# Side-chain replacements in a minibinder against a Clp ATPase C-terminal domain

The target, a bacterial Clp ATPase C-terminal domain-containing protein, presents a mostly helical site where leucines lie among lysines, arginines and glutamates. A binder has to cover nonpolar surface while accommodating charged groups that are costly to separate from water.

Target sequence: MLSKDDLEKIVEIQLEHLSKRLREKHINVEFTDNAKKQLMDEGYDPAFGARPLKRTIQQRLENRLAAELLEGKFAPGDSIKIDADGHSFKFEKIN

Starting minibinder, 88 residues: SEADNDRVQNFLFDMVLEIAPVAKYLPPGLLKKLKDLQKKGQDFYAEMARKGIPFSPDQMAVMQAALKRAAELIAEEKKRIAAGKRSQ

Predicted starting complex, target first:
Amino acid sequence: MLSKDDLEKIVEIQLEHLSKRLREKHINVEFTDNAKKQLMDEGYDPAFGARPLKRTIQQRLENRLAAELLEGKFAPGDSIKIDADGHSFKFEKIN
Amino acid sequence: SEADNDRVQNFLFDMVLEIAPVAKYLPPGLLKKLKDLQKKGQDFYAEMARKGIPFSPDQMAVMQAALKRAAELIAEEKKRIAAGKRSQ
């Protein structure tokens, strides 16, 4: 039985794992509450638990970051704010 | 296997994180190939996961060989970039 609080904790754990990987490469990220909420909405299925969340983070965040890093839109040393509007994620350089 | 697929996805993302500091010095053709490989790898994995179809051994071998070749090319380019900086 998963509560909303349990799902929120799982999301925060998974995002911290991603943040640590990025910080080791000198990239800082912040996640808004809207981004966390959208990940919770997209990444949880009662039948599969939090397994879709890992795939959602890969597809919605990691793939996008990878493409933007390769294109040069973001670079090591940057701080990136990740927000969401209910359908898409918004990546914005803070500095 | 599914564990192998996860390793491929993690390797693709880690590869991007390794080249990001030098991306502006990479040949445009190599950078384009790495973007295409990263996208194809992620799209292919998502498609197999969505369908519940495990990768065949042949498909996994082709993907792993492509990733190994890409890693070798990146390593060679990083050496060339570092050697150029040291010669100054």

All structures and outcomes here are computed predictions, with no laboratory measurement behind them. Each candidate makes one replacement in the template, the best binder so far, and is compared with it.

## Leu17Gln

Variant Leu17Gln is predicted to be strongly affinity-lowering. Leu17, in binder helix 1, rests against target Lys25, whereas the glutamine variant cannot be placed reliably on the target. An amide may be a poor partner for the hydrocarbon stretch of that lysine. Leu17 stays.

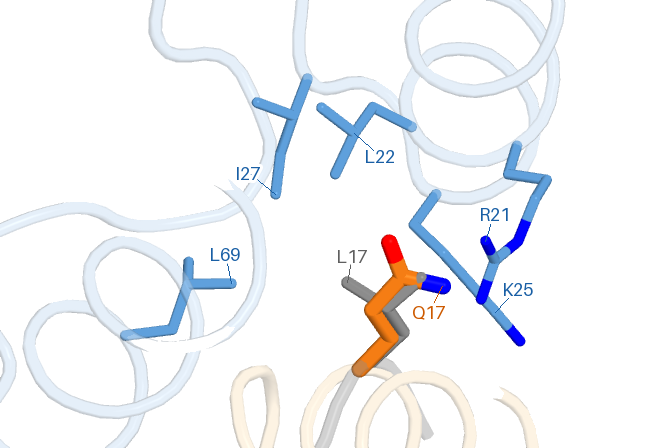
Leu17Gln near target Arg21, Leu22 and Lys25, with the old side chain gray, the new one orange and target residues blue. Here and below, any dashes link polar atoms that lie close in one sampled model; the discussion ignores those that don't recur across predictions.

## Asp6Glu

Computed affinity following Asp6Glu turns out about the same. Asp6, in helix 1, forms salt bridges with target Lys54 and Arg55, and the longer glutamate pairs only with Lys54. Preserving the negative charge may be enough here. The template keeps aspartate.

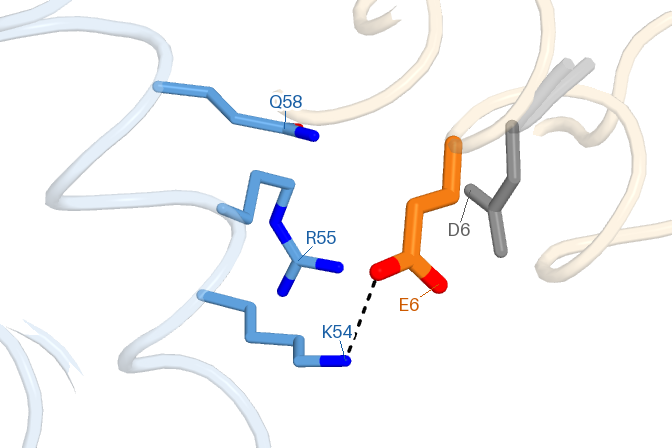
Asp6Glu beside target Lys54, Arg55 and Gln58.

## Leu31Tyr

Introducing Leu31Tyr into the binder decreases its predicted affinity. Leu31, in helix 2, only grazes target Leu70, and with tyrosine the binding mode becomes uncertain. So slight a contact explains little, though the larger ring might disturb the binder's own packing. Leucine is retained.

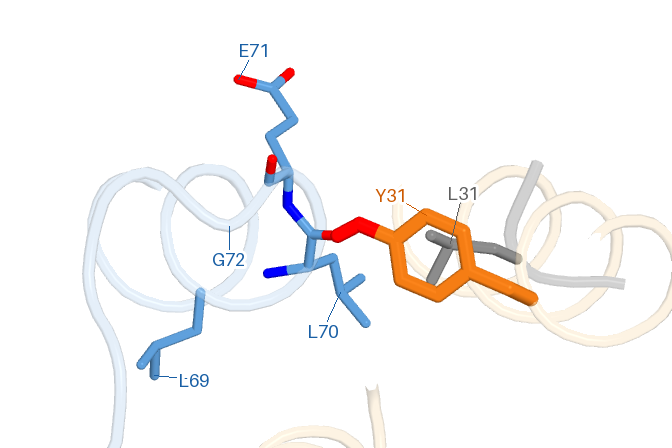
Leu31Tyr near target Leu69, Leu70 and Glu71.

## Tyr45Gln

Once Tyr45Gln is in the sequence, affinity is expected to be higher. Tyr45, in helix 2, hydrogen-bonds to target Arg55, while glutamine merely brushes target Gln58. New hydrogen bonds appear elsewhere, from binder Asp6 to target Gln58 and from binder Gln9 to target Glu62. Removing the ring perhaps lets helix 1 settle against this polar patch. This candidate becomes the template.

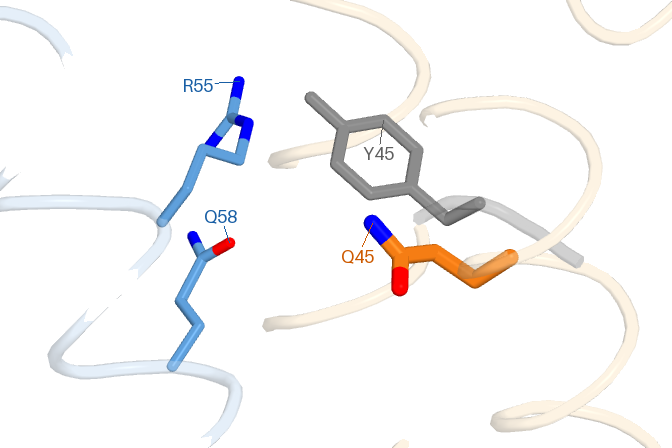
Tyr45Gln with target Arg55 and Gln58.

## Glu2Ser

Variant Glu2Ser is modelled as roughly affinity-preserving. Glu2, at the start of helix 1, forms a salt bridge with target Arg55, which serine hardly reaches. An ion pair at a helix end probably contributes little when water can solvate both partners. Glu2 stays.

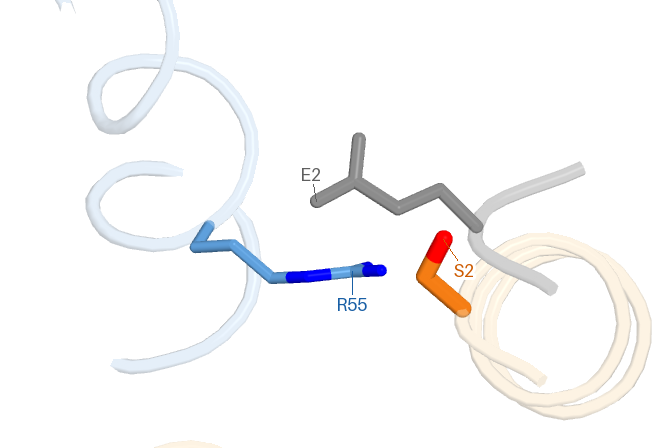
Glu2Ser beside target Arg55.

## Phe13Leu

Predicted affinity following Phe13Leu is lower. From helix 1, the Phe13 ring lies against target Leu18, Arg21, Leu22, Glu62 and Ala66, of which leucine reaches only Glu62 and Ala66. Binder Ala49 gains contact with target Arg55, but binder Gln9 loses its hydrogen bond to Glu62. In this template, the nonpolar surface left uncovered and the lost bond plausibly account for the decline. Phe13 is kept.

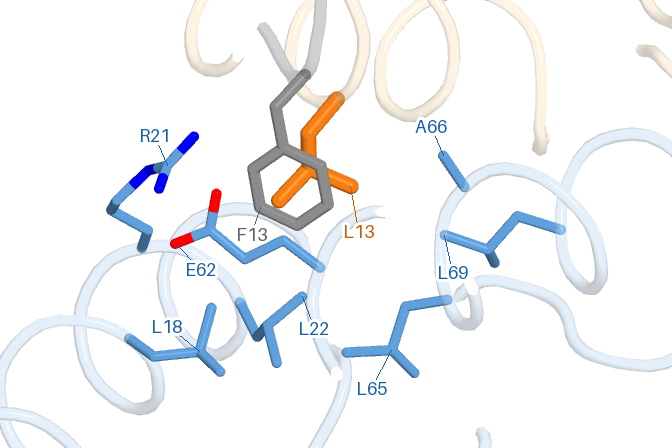
Phe13Leu among target Leu18, Arg21, Leu22, Glu62 and Ala66.

## Phe13His

Introducing Phe13His sharply decreases the binder's computed affinity. The snug fit of Phe13 against target Leu18, Leu22 and their neighbours gives way to a complex with no dependable arrangement. Histidine is aromatic but much more polar, which suggests that this position needs hydrophobicity more than a ring. The replacement is dropped.

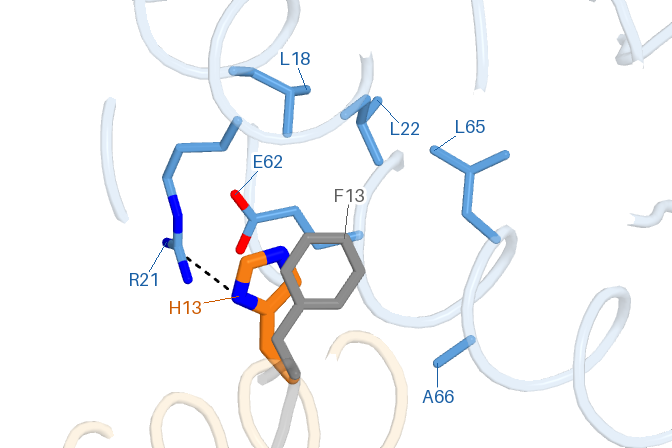
Phe13His among target Leu18, Arg21, Leu22, Glu62 and Ala66.

## Ile19Val

With Ile19Val in the sequence, affinity is expected to be essentially unchanged. Ile19, in helix 1, leans on target Leu70, and the shorter valine makes only glancing contact. Binder Glu2 gains a salt bridge with target Arg51 and binder Leu17 meets target Arg21, while binder Phe13 leaves target Leu22. These shifts may cancel out. Ile19 stays.

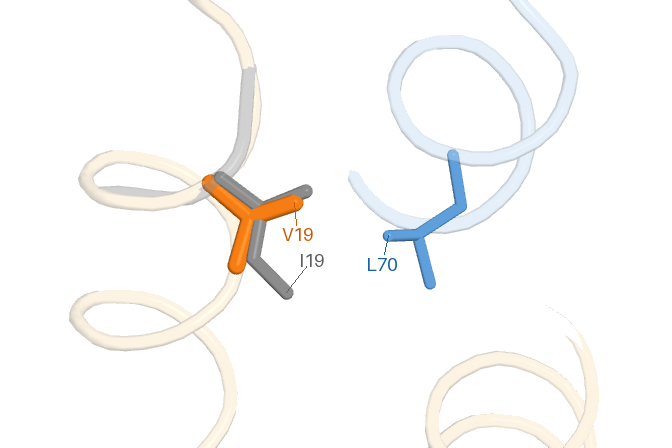
Ile19Val beside target Leu70.

## Ala20Glu

Variant Ala20Glu is predicted to weaken binding greatly. The Ala20 methyl group, in helix 1, tucks against target Leu69 and Pro76, and no convincing complex emerges with glutamate. A longer, charged side chain is probably hard to accommodate on this nonpolar surface. The template keeps alanine.

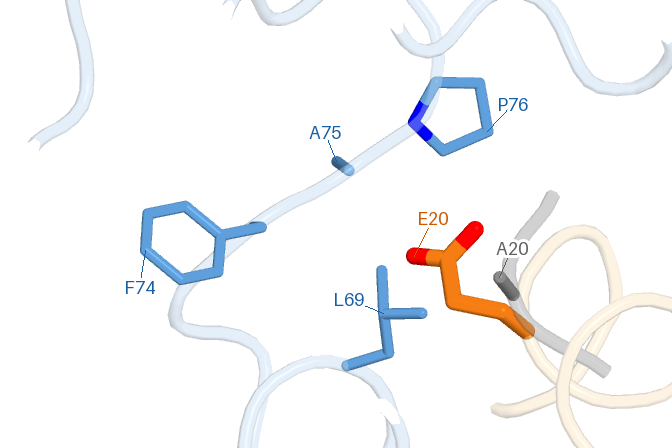
Ala20Glu near target Leu69, Phe74, Ala75 and Pro76.

## Val16Arg

Modelled affinity following Val16Arg turns out far lower. Val16, in helix 1, sits against target Ala66, Leu69 and Leu70, while the arginine variant has no reliable placement. Forcing a bulky cation into that hydrocarbon patch is the likely cost. Val16 is retained.

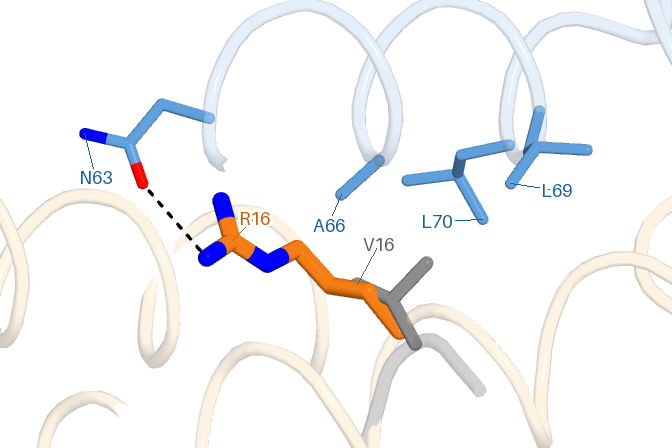
Val16Arg among target Asn63, Ala66, Leu69 and Leu70.

## Arg80Asn

Introducing Arg80Asn into the binder greatly increases its predicted affinity. Neither side chain at this helix 3 position makes lasting contact with the target. Elsewhere, binder Asn5 now lies against target Arg55 and hydrogen-bonds to Gln58, and binder Lys24 bonds to the backbone of target Pro76. Binder Ala20 loses target Leu69, and binder Lys35 loses target Leu70 and Glu71.

The effect appears indirect, perhaps through the arrangement of the helices, and the contacts do not reveal its cause. This candidate, which also carries Tyr45Gln, becomes the template.

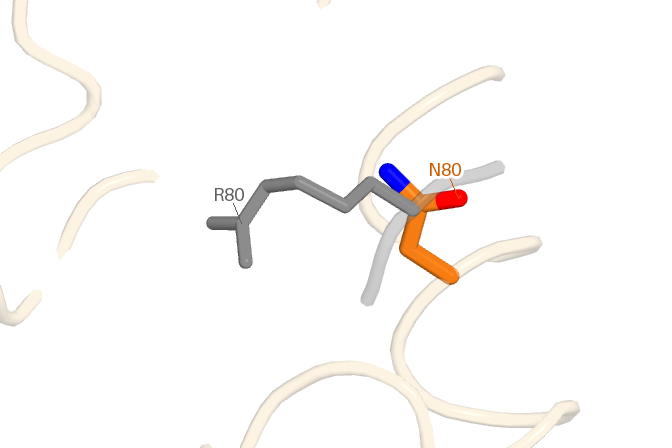
Arg80Asn, with the old binder laid onto the new pose and no target residue close enough to draw.

## Tyr25Ile

Once Tyr25Ile is in the sequence, affinity is expected to be much lower. Tyr25, in helix 1, rests on target Pro76, whereas isoleucine finds no stable partner. Binder Ala20 trades Pro76 for target Leu69, and binder Arg69 loses its hydrogen bond to the backbone of target Leu70. Aromatic faces pair well with proline rings, so tyrosine may secure this end of the helix. Tyr25 stays.

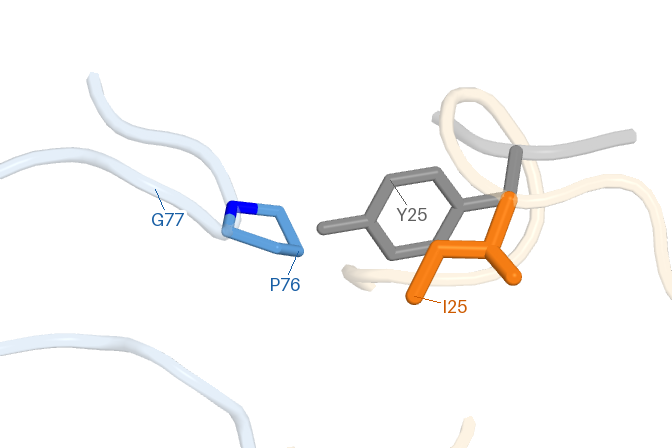
Tyr25Ile beside target Pro76 and Gly77.

## Glu2Asp

Variant Glu2Asp is computed to leave affinity about level. In this template Glu2 only skims target Arg55. Aspartate forms a salt bridge with it, and a backbone hydrogen bond appears between binder Asn10 and target Arg21. As with serine, the ion pair at position 2 seems to matter little. The replacement is not carried forward.

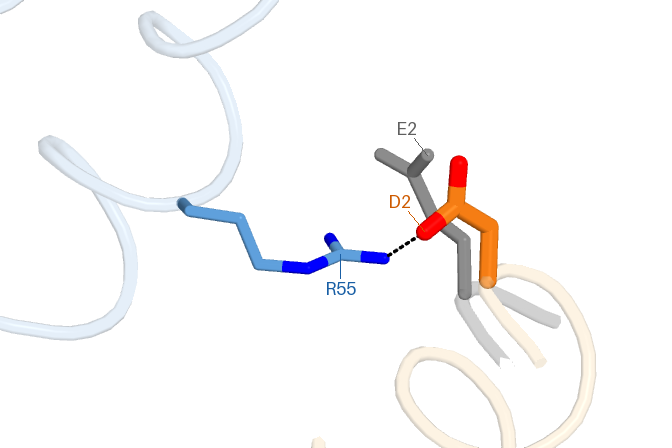
Glu2Asp beside target Arg55.

## Gln9Phe

Predicted affinity following Gln9Phe falls steeply. Gln9, in helix 1, lies along target Gln58 and hydrogen-bonds to target Glu62 and Asn63. Phenylalanine scarcely meets Gln58, and the binder shifts. Binder Asn5 and Asp6 lose their bonds to Gln58, and Asn5 leaves target Arg55. New contacts from binder Lys35 and Gln38 apparently cannot make up for the broken polar network. Gln9 is kept.

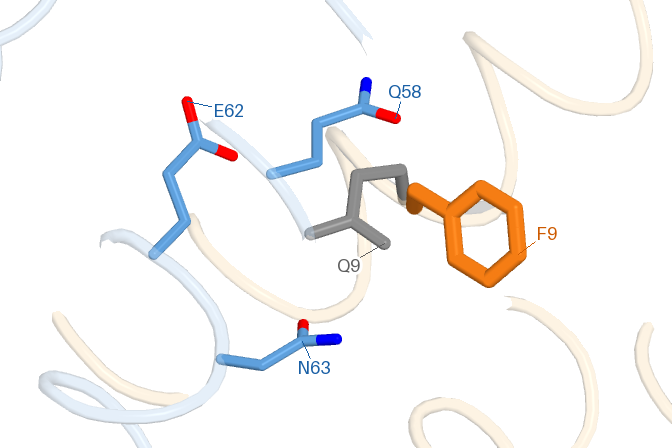
Gln9Phe with target Gln58, Glu62 and Asn63.

## Gln9Arg

Introducing Gln9Arg greatly decreases modelled affinity. Arginine still touches target Gln58 and forms a salt bridge with target Glu62, but lacks glutamine's bond to target Asn63. Binder Asp6 loses its bond to Gln58, and packing is reshuffled around binder Leu17, Ala20 and Ala66. Together with the phenylalanine result, this suggests a need for an amide that can both donate and accept hydrogen bonds. Glutamine stays.

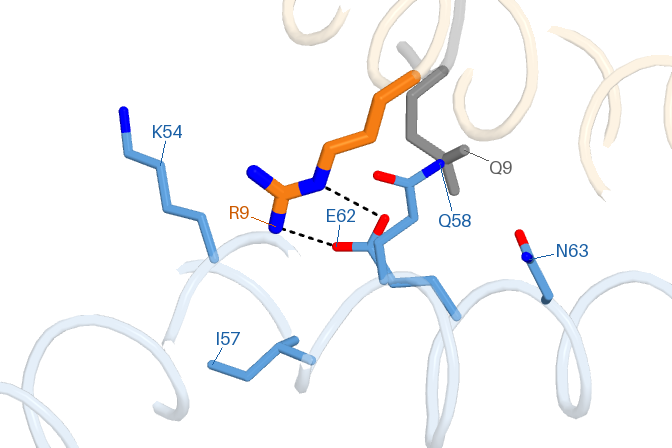
Gln9Arg near target Lys54, Gln58, Glu62 and Asn63.

## Asp14Gln

With Asp14Gln in the sequence, affinity is expected to be lower. The salt bridge from Asp14, in helix 1, to target Arg21 becomes a hydrogen bond from a neutral amide. Binder Ala20 and Lys24 also lose packing on target Pro76, although binder Asn10 and Ala20 gain other contacts. The negative charge probably matters here, and Asp14 is retained.

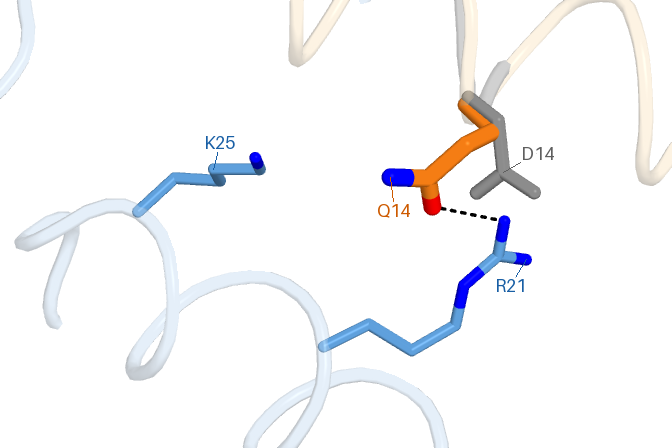
Asp14Gln beside target Arg21 and Lys25.

## Pro21Met

Variant Pro21Met is predicted to be affinity-enhancing. Pro21, in helix 1, touches only target Pro76, while methionine also reaches target Lys25 and His26. Binder Tyr25 gains contact with His26 too. The long, flexible side chain seems to cover enough extra surface to outweigh the loss of hydrogen bonds from binder Lys24 and Arg69 to the target backbone. This candidate becomes the template.

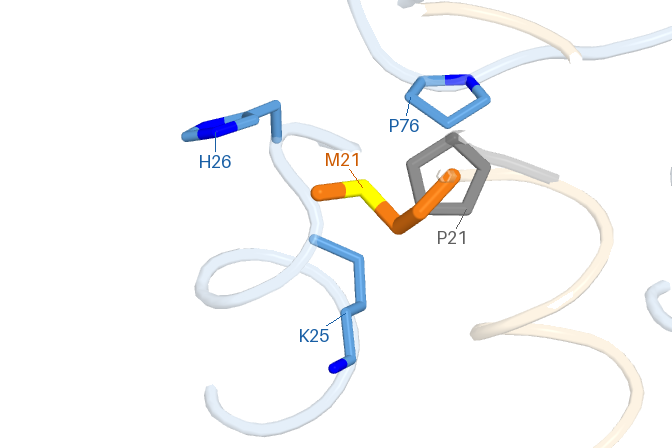
Pro21Met with target Lys25, His26 and Pro76.

## Ala66Met

Computed affinity following Ala66Met turns out much the same. Binder Ala66, in helix 3, sits against target Leu70. Methionine only brushes that leucine, and binder Ile19 loses contact with it. Extra bulk seems to offer nothing here, and alanine stays.

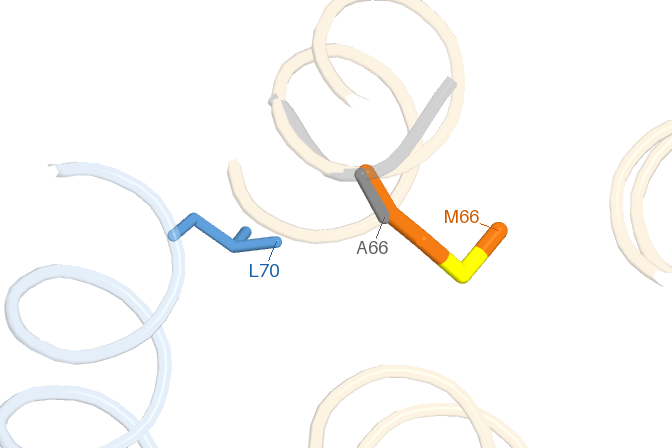
Ala66Met beside target Leu70.

## Phe13Leu in the Met21 template

Introducing Phe13Leu into this template leaves predicted affinity about unchanged. Leucine keeps the ring's contacts with target Arg21 and Glu62 but gives up target Leu18 and Leu22, while binder Leu17 moves onto Leu22. That compensation, or the interface formed since Arg80Asn and Pro21Met, may explain why a previously costly replacement is now tolerated. Phe13 is kept.

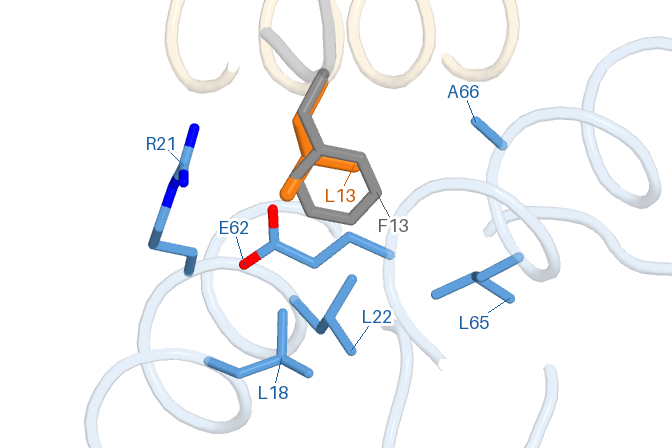
Phe13Leu among target Leu18, Arg21, Leu22 and Glu62.

## The resulting binder and the target's preferences

The best design overall carries Tyr45Gln, Arg80Asn and Pro21Met. Its interface is modelled with confidence, and it is predicted to bind far better than the starting design.

Final sequence: SEADNDRVQNFLFDMVLEIAMVAKYLPPGLLKKLKDLQKKGQDFQAEMARKGIPFSPDQMAVMQAALKRAAELIAEEKKNIAAGKRSQ

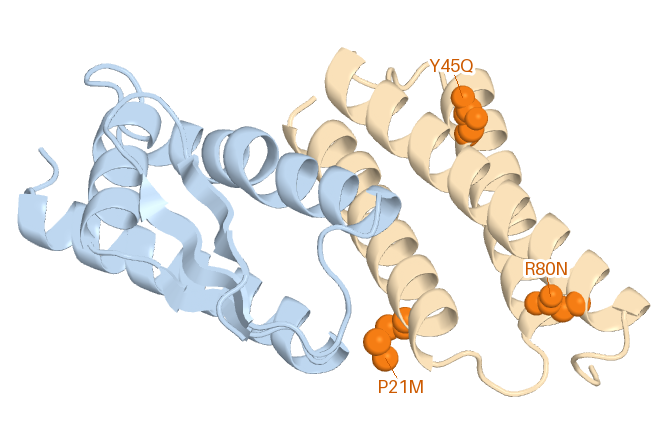
The final complex, with the target pale blue, the binder pale orange and side chains that differ from the start as orange spheres.

The predictions favor an interface carried by binder helix 1, beginning with a polar network. Binder Asn5 and Asp6 hydrogen-bond to target Gln58, and Asp6 pairs with target Lys54, as glutamate also can. Binder position 9 favors glutamine for target Glu62 and Asn63, and position 14 favors an acid opposite target Arg21.

Along the rest of the helix, the predictions favor mainly nonpolar packing. Binder Phe13 covers target Leu18 and Leu22, with leucine tolerated only in the later template. Binder Val16 and Ala20 fit compactly around target Leu69, and binder Leu17 lies along target Lys25. A long Met21 and an aromatic Tyr25 cover the target loop residues His26 and Pro76. Binder Gln45 and Asn80 appear to help indirectly, while positions 2, 19 and 66 accept the replacements tried.

The predictions disfavor polar or charged side chains at binder positions 13, 16, 17 and 20, phenylalanine or arginine at 9, a neutral amide at 14, isoleucine at 25 and tyrosine at 31.